Mutations in a minibinder against a glutathione-dependent peroxiredoxin

The target is a glutathione-dependent peroxiredoxin from Pseudomonadota, a member of a family of enzymes that reduce peroxides.

Target sequence: MTIEVGQTLPAGKLSESIGFDPENGCPLKPEAKDVGEMVKGKTVVIFGVPGAFTPLCSAEHLPGFVKHADEIKAAGADEIWCMAVNDAFVMASWGRENNVEGKVRMMADGSAEYTKALGLDRDMSGGGMGIRCYRFAMIVEDGVVKYIGVEGSGEFGRSKAETILEELKK

Starting binder, 68 residues: GVVFLPRKNGFELLPPEARLIRVLLDIDAGLPSEWGYWFIFQLGDERYLINVPRSEFRERLREARRRQ

The predicted pose of the binder on its target:
Amino acid sequence: MTIEVGQTLPAGKLSESIGFDPENGCPLKPEAKDVGEMVKGKTVVIFGVPGAFTPLCSAEHLPGFVKHADEIKAAGADEIWCMAVNDAFVMASWGRENNVEGKVRMMADGSAEYTKALGLDRDMSGGGMGIRCYRFAMIVEDGVVKYIGVEGSGEFGRSKAETILEELKK
Amino acid sequence: GVVFLPRKNGFELLPPEARLIRVLLDIDAGLPSEWGYWFIFQLGDERYLINVPRSEFRERLREARRRQ
Repeated sequence: MTIEVGQTLPAGKLSESIGFDPENGCPLKPEAKDVGEMVKGKTVVIFGVPGAFTPLCSAEHLPGFVKHADEIKAAGADEIWCMAVNDAFVMASWGRENNVEGKVRMMADGSAEYTKALGLDRDMSGGGMGIRCYRFAMIVEDGVVKYIGVEGSGEFGRSKAETILEELKK
Repeated sequence: GVVFLPRKNGFELLPPEARLIRVLLDIDAGLPSEWGYWFIFQLGDERYLINVPRSEFRERLREARRRQ
């Protein structure tokens, strides 16, 4: 069952790599972080993408949140997270390519465990990508979902940064 | 900003002066084994995004190029 407005986020962890080795440029050791602890007492915007470095994700979805990050935070979000079924090395590297520092945290769900707990997993094996997540965005307040938009076929209206900004201002 | 236009009537809603600036071949978010095309048009500070199914791709691309 897909998570719905009014529900509390499930227990689970997401992996994050913060910083890069100054000598070789590699992302630093990833750390698993408890989602419940991270969202406690905060308003967090979480958006999910089918995969780092994929076309719409790289052309519009992540760049849109980076562009509007300050406005979204001014409208009441304490943090903005990008999540995907990729390992944290991929997520950190993709974030660097998109200048996410200070704007968007890059959260890895490489085994798809948290994605499945949200009920947002999809089988993309036909495209050679394995299990991934749907494109979505949500507003979470103290662990409770206040808005969620999941994209269907050919859609990019419910999960873009502009939509989240509109929802925060309601 | 980014303006999403629906597949059903997005080309009717597209401002006539918006210019096609990019086409992305991407995996469809709702149909896991399908690929589709994002047509991205620009007018001023706005980008208009329409997803075009494979069956309509050639005709829509020809039409967009004629308007340039």

The site on the target includes a helical stretch carrying P55, L56 and E60, a segment from R122 to M129, and a loop from G152 to K160, followed by helical E162. The binder meets it with four strands and the loop between strands 2 and 3. All structures and effects on binding here are a model's predictions, presumably reasonable but not measured. The starting binder is the first running best.

1. Under L49→K, the interface is predicted to become much weaker. L49, on binder strand 4, lies against target E60 and F156, whereas the mutant has no reliable placement on the target. Lysine could in principle pair with E60, but putting a charge beside the F156 ring probably costs more. L49 stays.

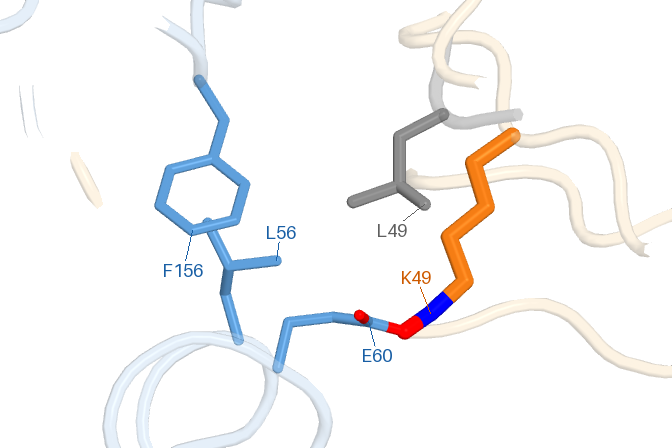
L49→K near target L56, E60 and F156, with the old side chain in gray, the new one in orange and target residues in blue. Only one of the repeated predictions is pictured each time, with dashes for its possible hydrogen bonds; the description keeps to bonds found in a majority of the models.

2. Next to the running best, the V2→E mutant is predicted to bind far worse. V2, on strand 1, touches target F156 while its backbone hydrogen-bonds to K160 and E162. With glutamate, the bound arrangement is uncertain. An acid likely suits neither the aromatic ring nor the nearby negative charge of E162.

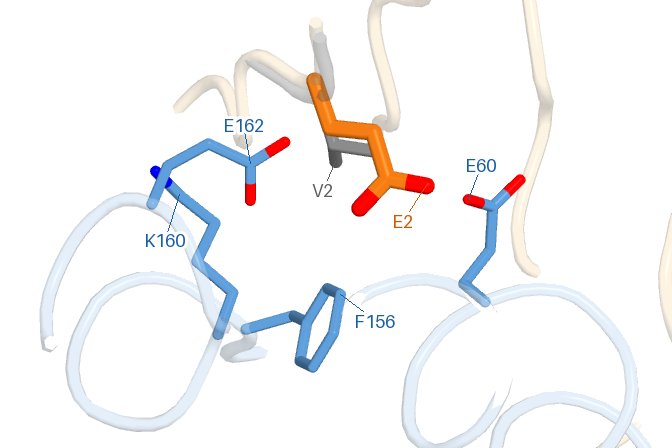
V2→E, overlaid on the earlier design's pose, with target E60, F156, K160 and E162.

3. D28→H with L49→F is expected to lower affinity. In the binder loop, D28 hydrogen-bonds to target R122, S153 and G154; histidine only grazes R122 and M124. F49 keeps target E60 but loses F156. The binder shifts, gaining contacts with target T54, G127 and M129 while V2 loses its hold on F156 and E162. Either mutation could be responsible.

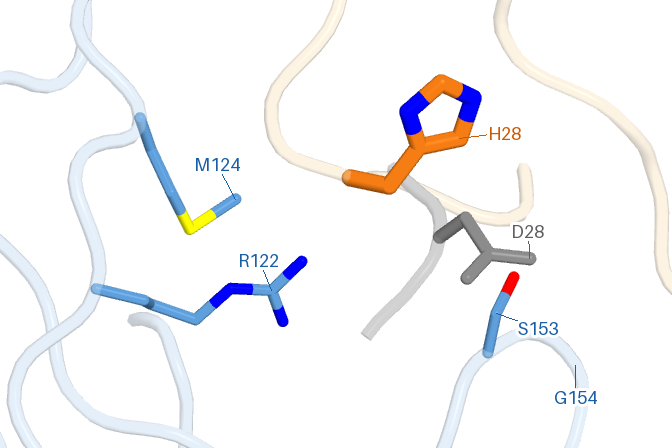
D28→H with target R122, M124, S153 and G154.

4. Under D28→Y and I40→N, the modelled interface becomes much weaker, and no dependable complex emerges. Tyrosine replaces a compact hydrogen-bonding acid with a bulky ring, and asparagine removes the nonpolar surface that I40, on strand 3, sets against target E60. Both are plausible costs, but they cannot be separated here.

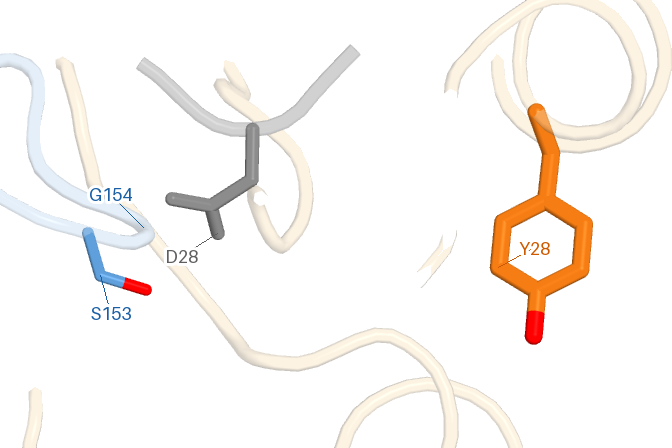
D28→Y, overlaid on the earlier design's pose, with target S153 and G154.

5. Compared with the running best, the I40→Y mutant is computed to bind worse. Tyrosine keeps the contact with target E60 and adds a hydrogen bond to it. However, binder V2 loses target F156 and E162, and binder F4 loses target G157. The ring may gain its local bond at the price of unseating strand 1.

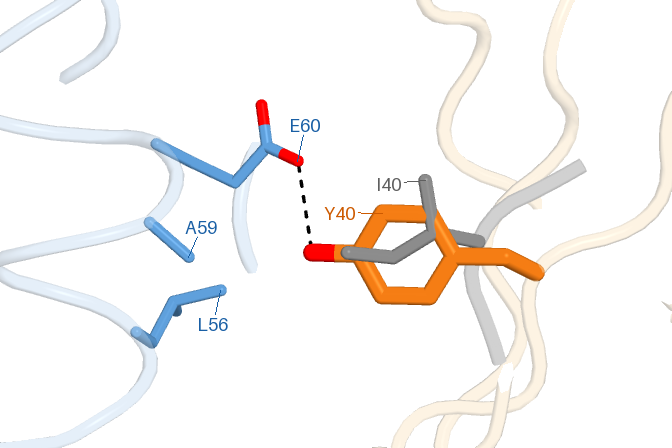
I40→Y with target L56, A59 and E60.

6. N51→H is expected to leave affinity about the same. Either side chain on strand 4 rests against target G154. Binder L24 and I27 gain contacts, while D26 loses target P55 and L56 and D28 loses its hydrogen bond to target S153. These changes appear to balance, and the starting binder remains the running best.

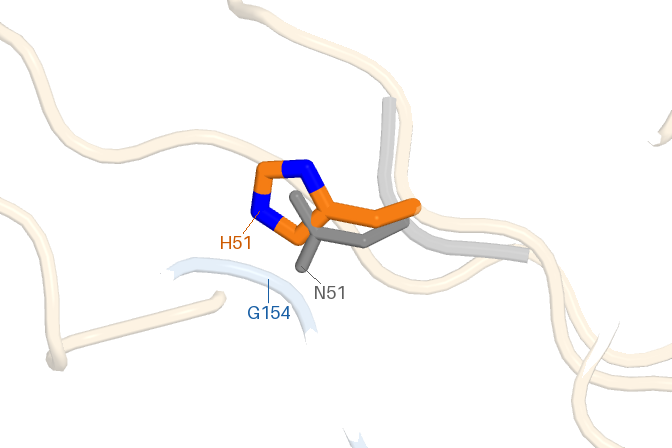
N51→H with target G154.

7. Under L24→V, the interface is predicted to become stronger. Both residues, on strand 2, touch target P55. Binder I27 now reaches target T54 and P55, and D28 forms a salt bridge with target R122, although D26 gives up P55 and L56 and D28 its bond to S153. Valine is smaller and well suited to strands, and may let the following loop settle more favorably. This mutant becomes the running best.

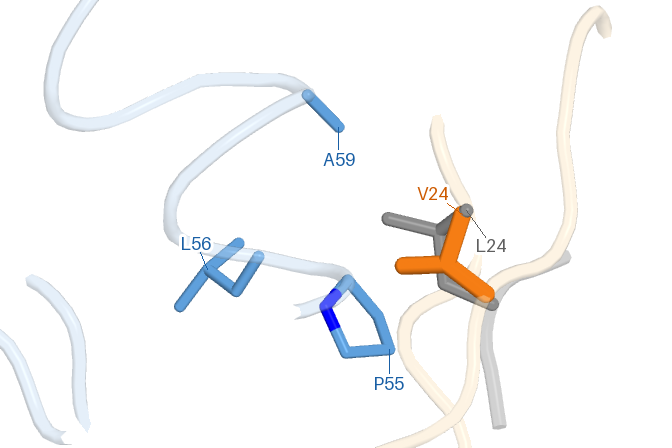
L24→V with target P55, L56 and A59.

8. Next to the running best, the mutant with L25→D and I27→P is predicted to bind far worse. L25 lies against target P55, and I27 spans target T54, P55, M124 and M129. The mutant cannot be placed with confidence. A charge beside this largely nonpolar patch, the loss of isoleucine's reach and proline's backbone restriction could each contribute.

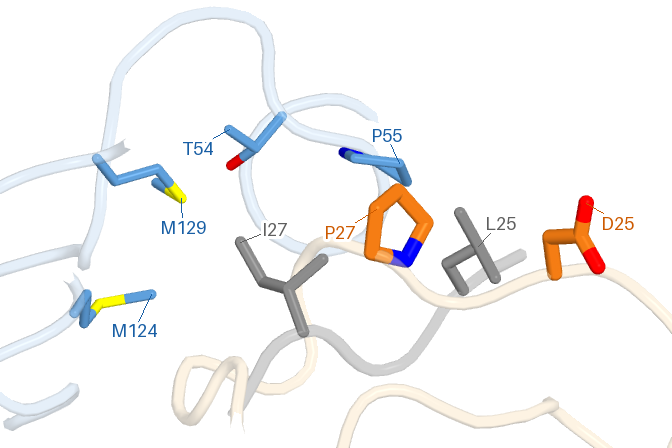
L25→D and I27→P with target T54, P55, M124 and M129.

9. D26→K is expected to lower affinity sharply. In the running best, D26 on strand 2 only brushes target G154, yet the lysine mutant has no well-defined bound position. The contacts do not explain so large an effect.

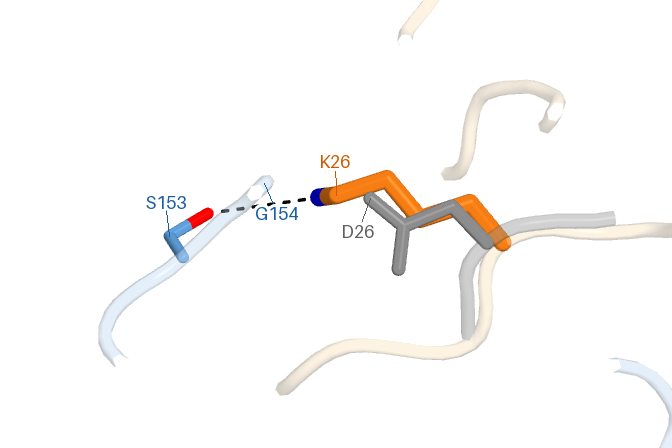
D26→K with target S153 and G154.

10. Under G30→P, the computed interface becomes stronger. The loop glycine has no consistent partner, and proline only skims target G126 and G127, but binder D28 regains its hydrogen bond to target S153. Proline may help by holding a flexible loop in a useful shape. P30 joins V24 in the running best.

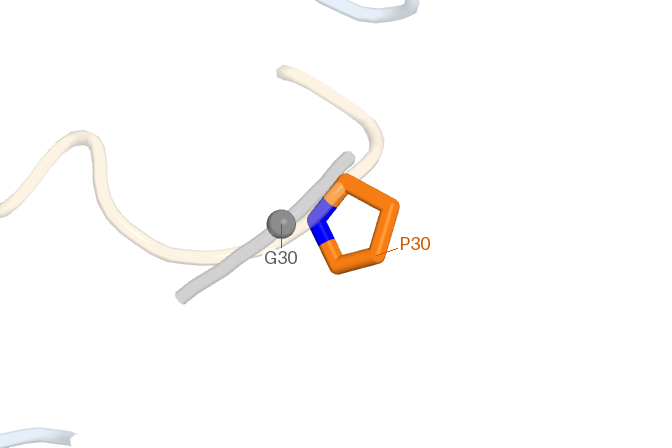
G30→P, with no target residue close enough to be drawn.

11. Against the running best, the R47→Q mutant is predicted to bind worse. R47, on strand 4, lies along target E60 and forms a salt bridge with it, while the shorter, neutral glutamine hardly reaches it. Binder V2 and F4 also lose packing against target K160 and G157, respectively. The missing charge pair is the likely cause.

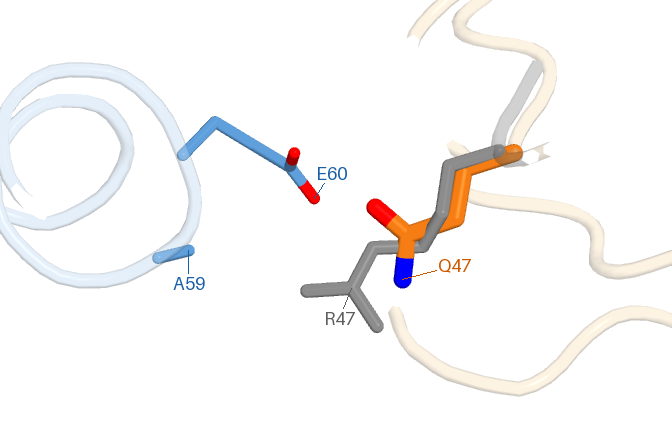
R47→Q with target A59 and E60.

12. V2→W is expected to lower affinity greatly. Tryptophan touches more of the target than valine, extending to E60, H61 and G64. Yet the backbone hydrogen bond to target E162 disappears, binder F4 loses target G157, and L49 loses target E60. The large ring probably displaces strand 1 in a way that extra contact cannot repay.

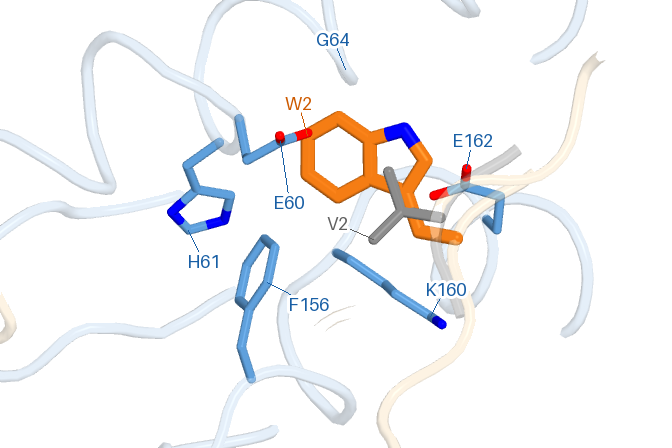
V2→W with target E60, H61, G64, F156, K160 and E162.

13. Under P30→N and W38→G, the interface is predicted to become much weaker, with no trustworthy bound structure. W38, on strand 3, bridges target L56 and G154, E155 and F156. Glycine removes that broad surface and tends to destabilize strands. This seems the likelier cause, although the loss of the loop proline may also matter.

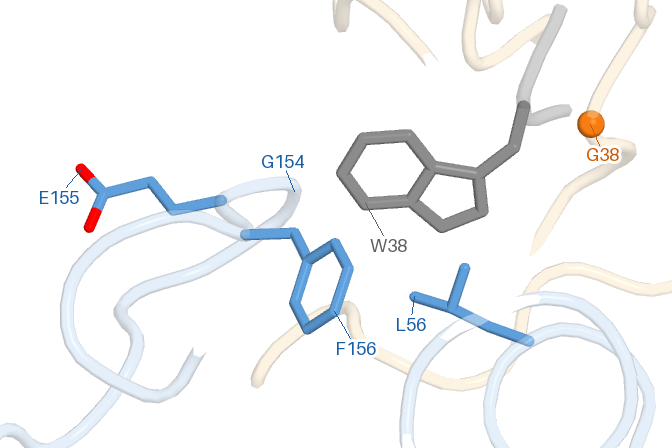
W38→G with target L56, G154, E155 and F156.

14. Next to the running best, the mutant with F4→Q and P30→Y is predicted to bind better. F4 lies across target G154 to G157; glutamine instead hydrogen-bonds to the backbone of G154 and F156 and still touches E155. Y30 goes well beyond proline's light contact, resting on target D123, S125 and G126. Its side chain bonds to the G126 backbone, and its own backbone to that of G127. Binder D28 trades its bond to target S153 for one to G154. Both new residues appear to suit exposed loop backbone, but neither can be credited alone. Both are carried forward.

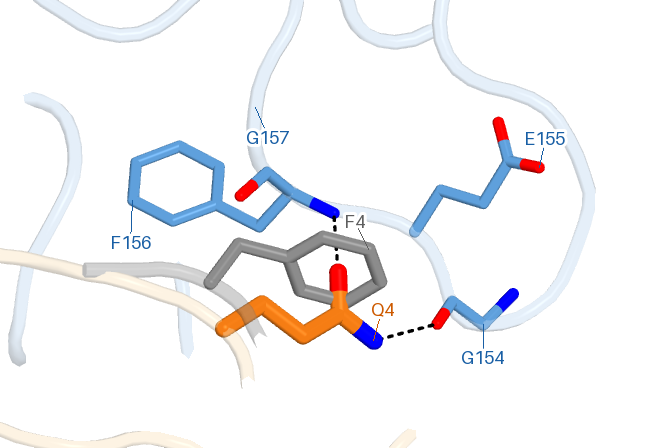
F4→Q with target G154, E155, F156 and G157.

15. I40→M is expected to leave affinity essentially intact. Methionine keeps the contact with target E60 and adds A59, with no changes elsewhere. A flexible nonpolar chain apparently fits more easily here than tyrosine's rigid ring. The running best keeps I40.

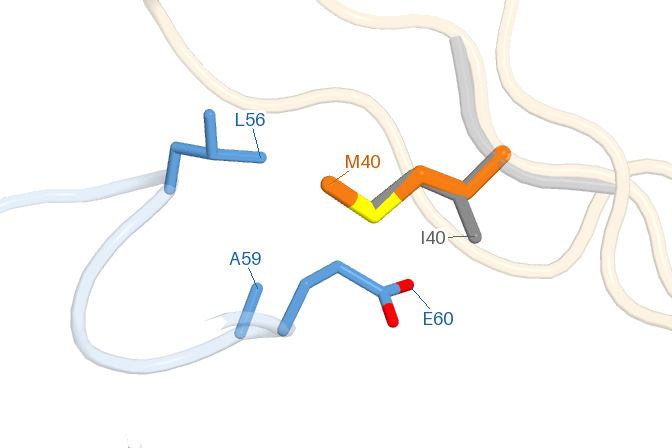
I40→M with target L56, A59 and E60.

16. Under V2→N, the modelled interface becomes much weaker. Asparagine retains the backbone bond to target K160 but loses the one to E162 and the packing against F156. Binder D28 gains a salt bridge with target R135 but loses its bond to G154, and Y30 slips off target D123 and S125. Taken with glutamate and tryptophan, this suggests that position 2 needs to be both small and nonpolar.

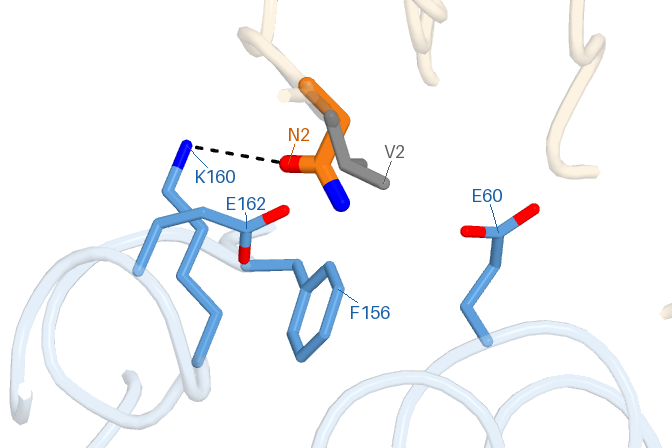
V2→N with target E60, F156, K160 and E162.

The best design overall is mutant 14, which carries F4→Q, L24→V and G30→Y relative to the start. It is predicted to bind far better than the starting binder, and its interface is modelled with confidence.

Final sequence: GVVQLPRKNGFELLPPEARLIRVVLDIDAYLPSEWGYWFIFQLGDERYLINVPRSEFRERLREARRRQ

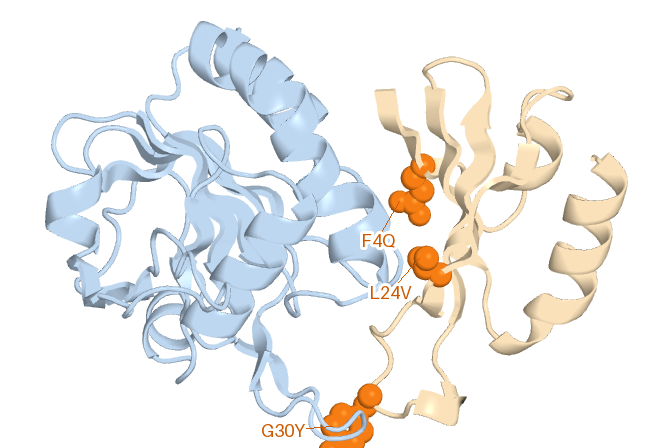
The whole final complex, with the target in pale blue, the binder in pale orange and side chains that differ from the start as orange spheres.

The predictions favor a binder that covers the target's nonpolar patches and offers polar partners around them. Target F156 is best met by a small hydrophobic residue at binder position 2, a broad aromatic at 38 and leucine at 49. Around target P55, the favored set is a compact valine at 24 with nonpolar L25 and I27. Target E60 prefers arginine at 47, with isoleucine or methionine at 40. The target's R122 and loop backbones are served by D28, Q4 and Y30. The evidence for Q4, L25, I27, D28, Y30 and W38 comes from contacts and paired mutations, so their individual roles are less certain.

The predictions disfavor charge, polarity or bulk at binder position 2, lysine at 26 or 49, tyrosine at 40 and loss of the salt bridge at 47. Added contact does not appear to pay when it costs strand 1 its backbone hydrogen bond to target E162.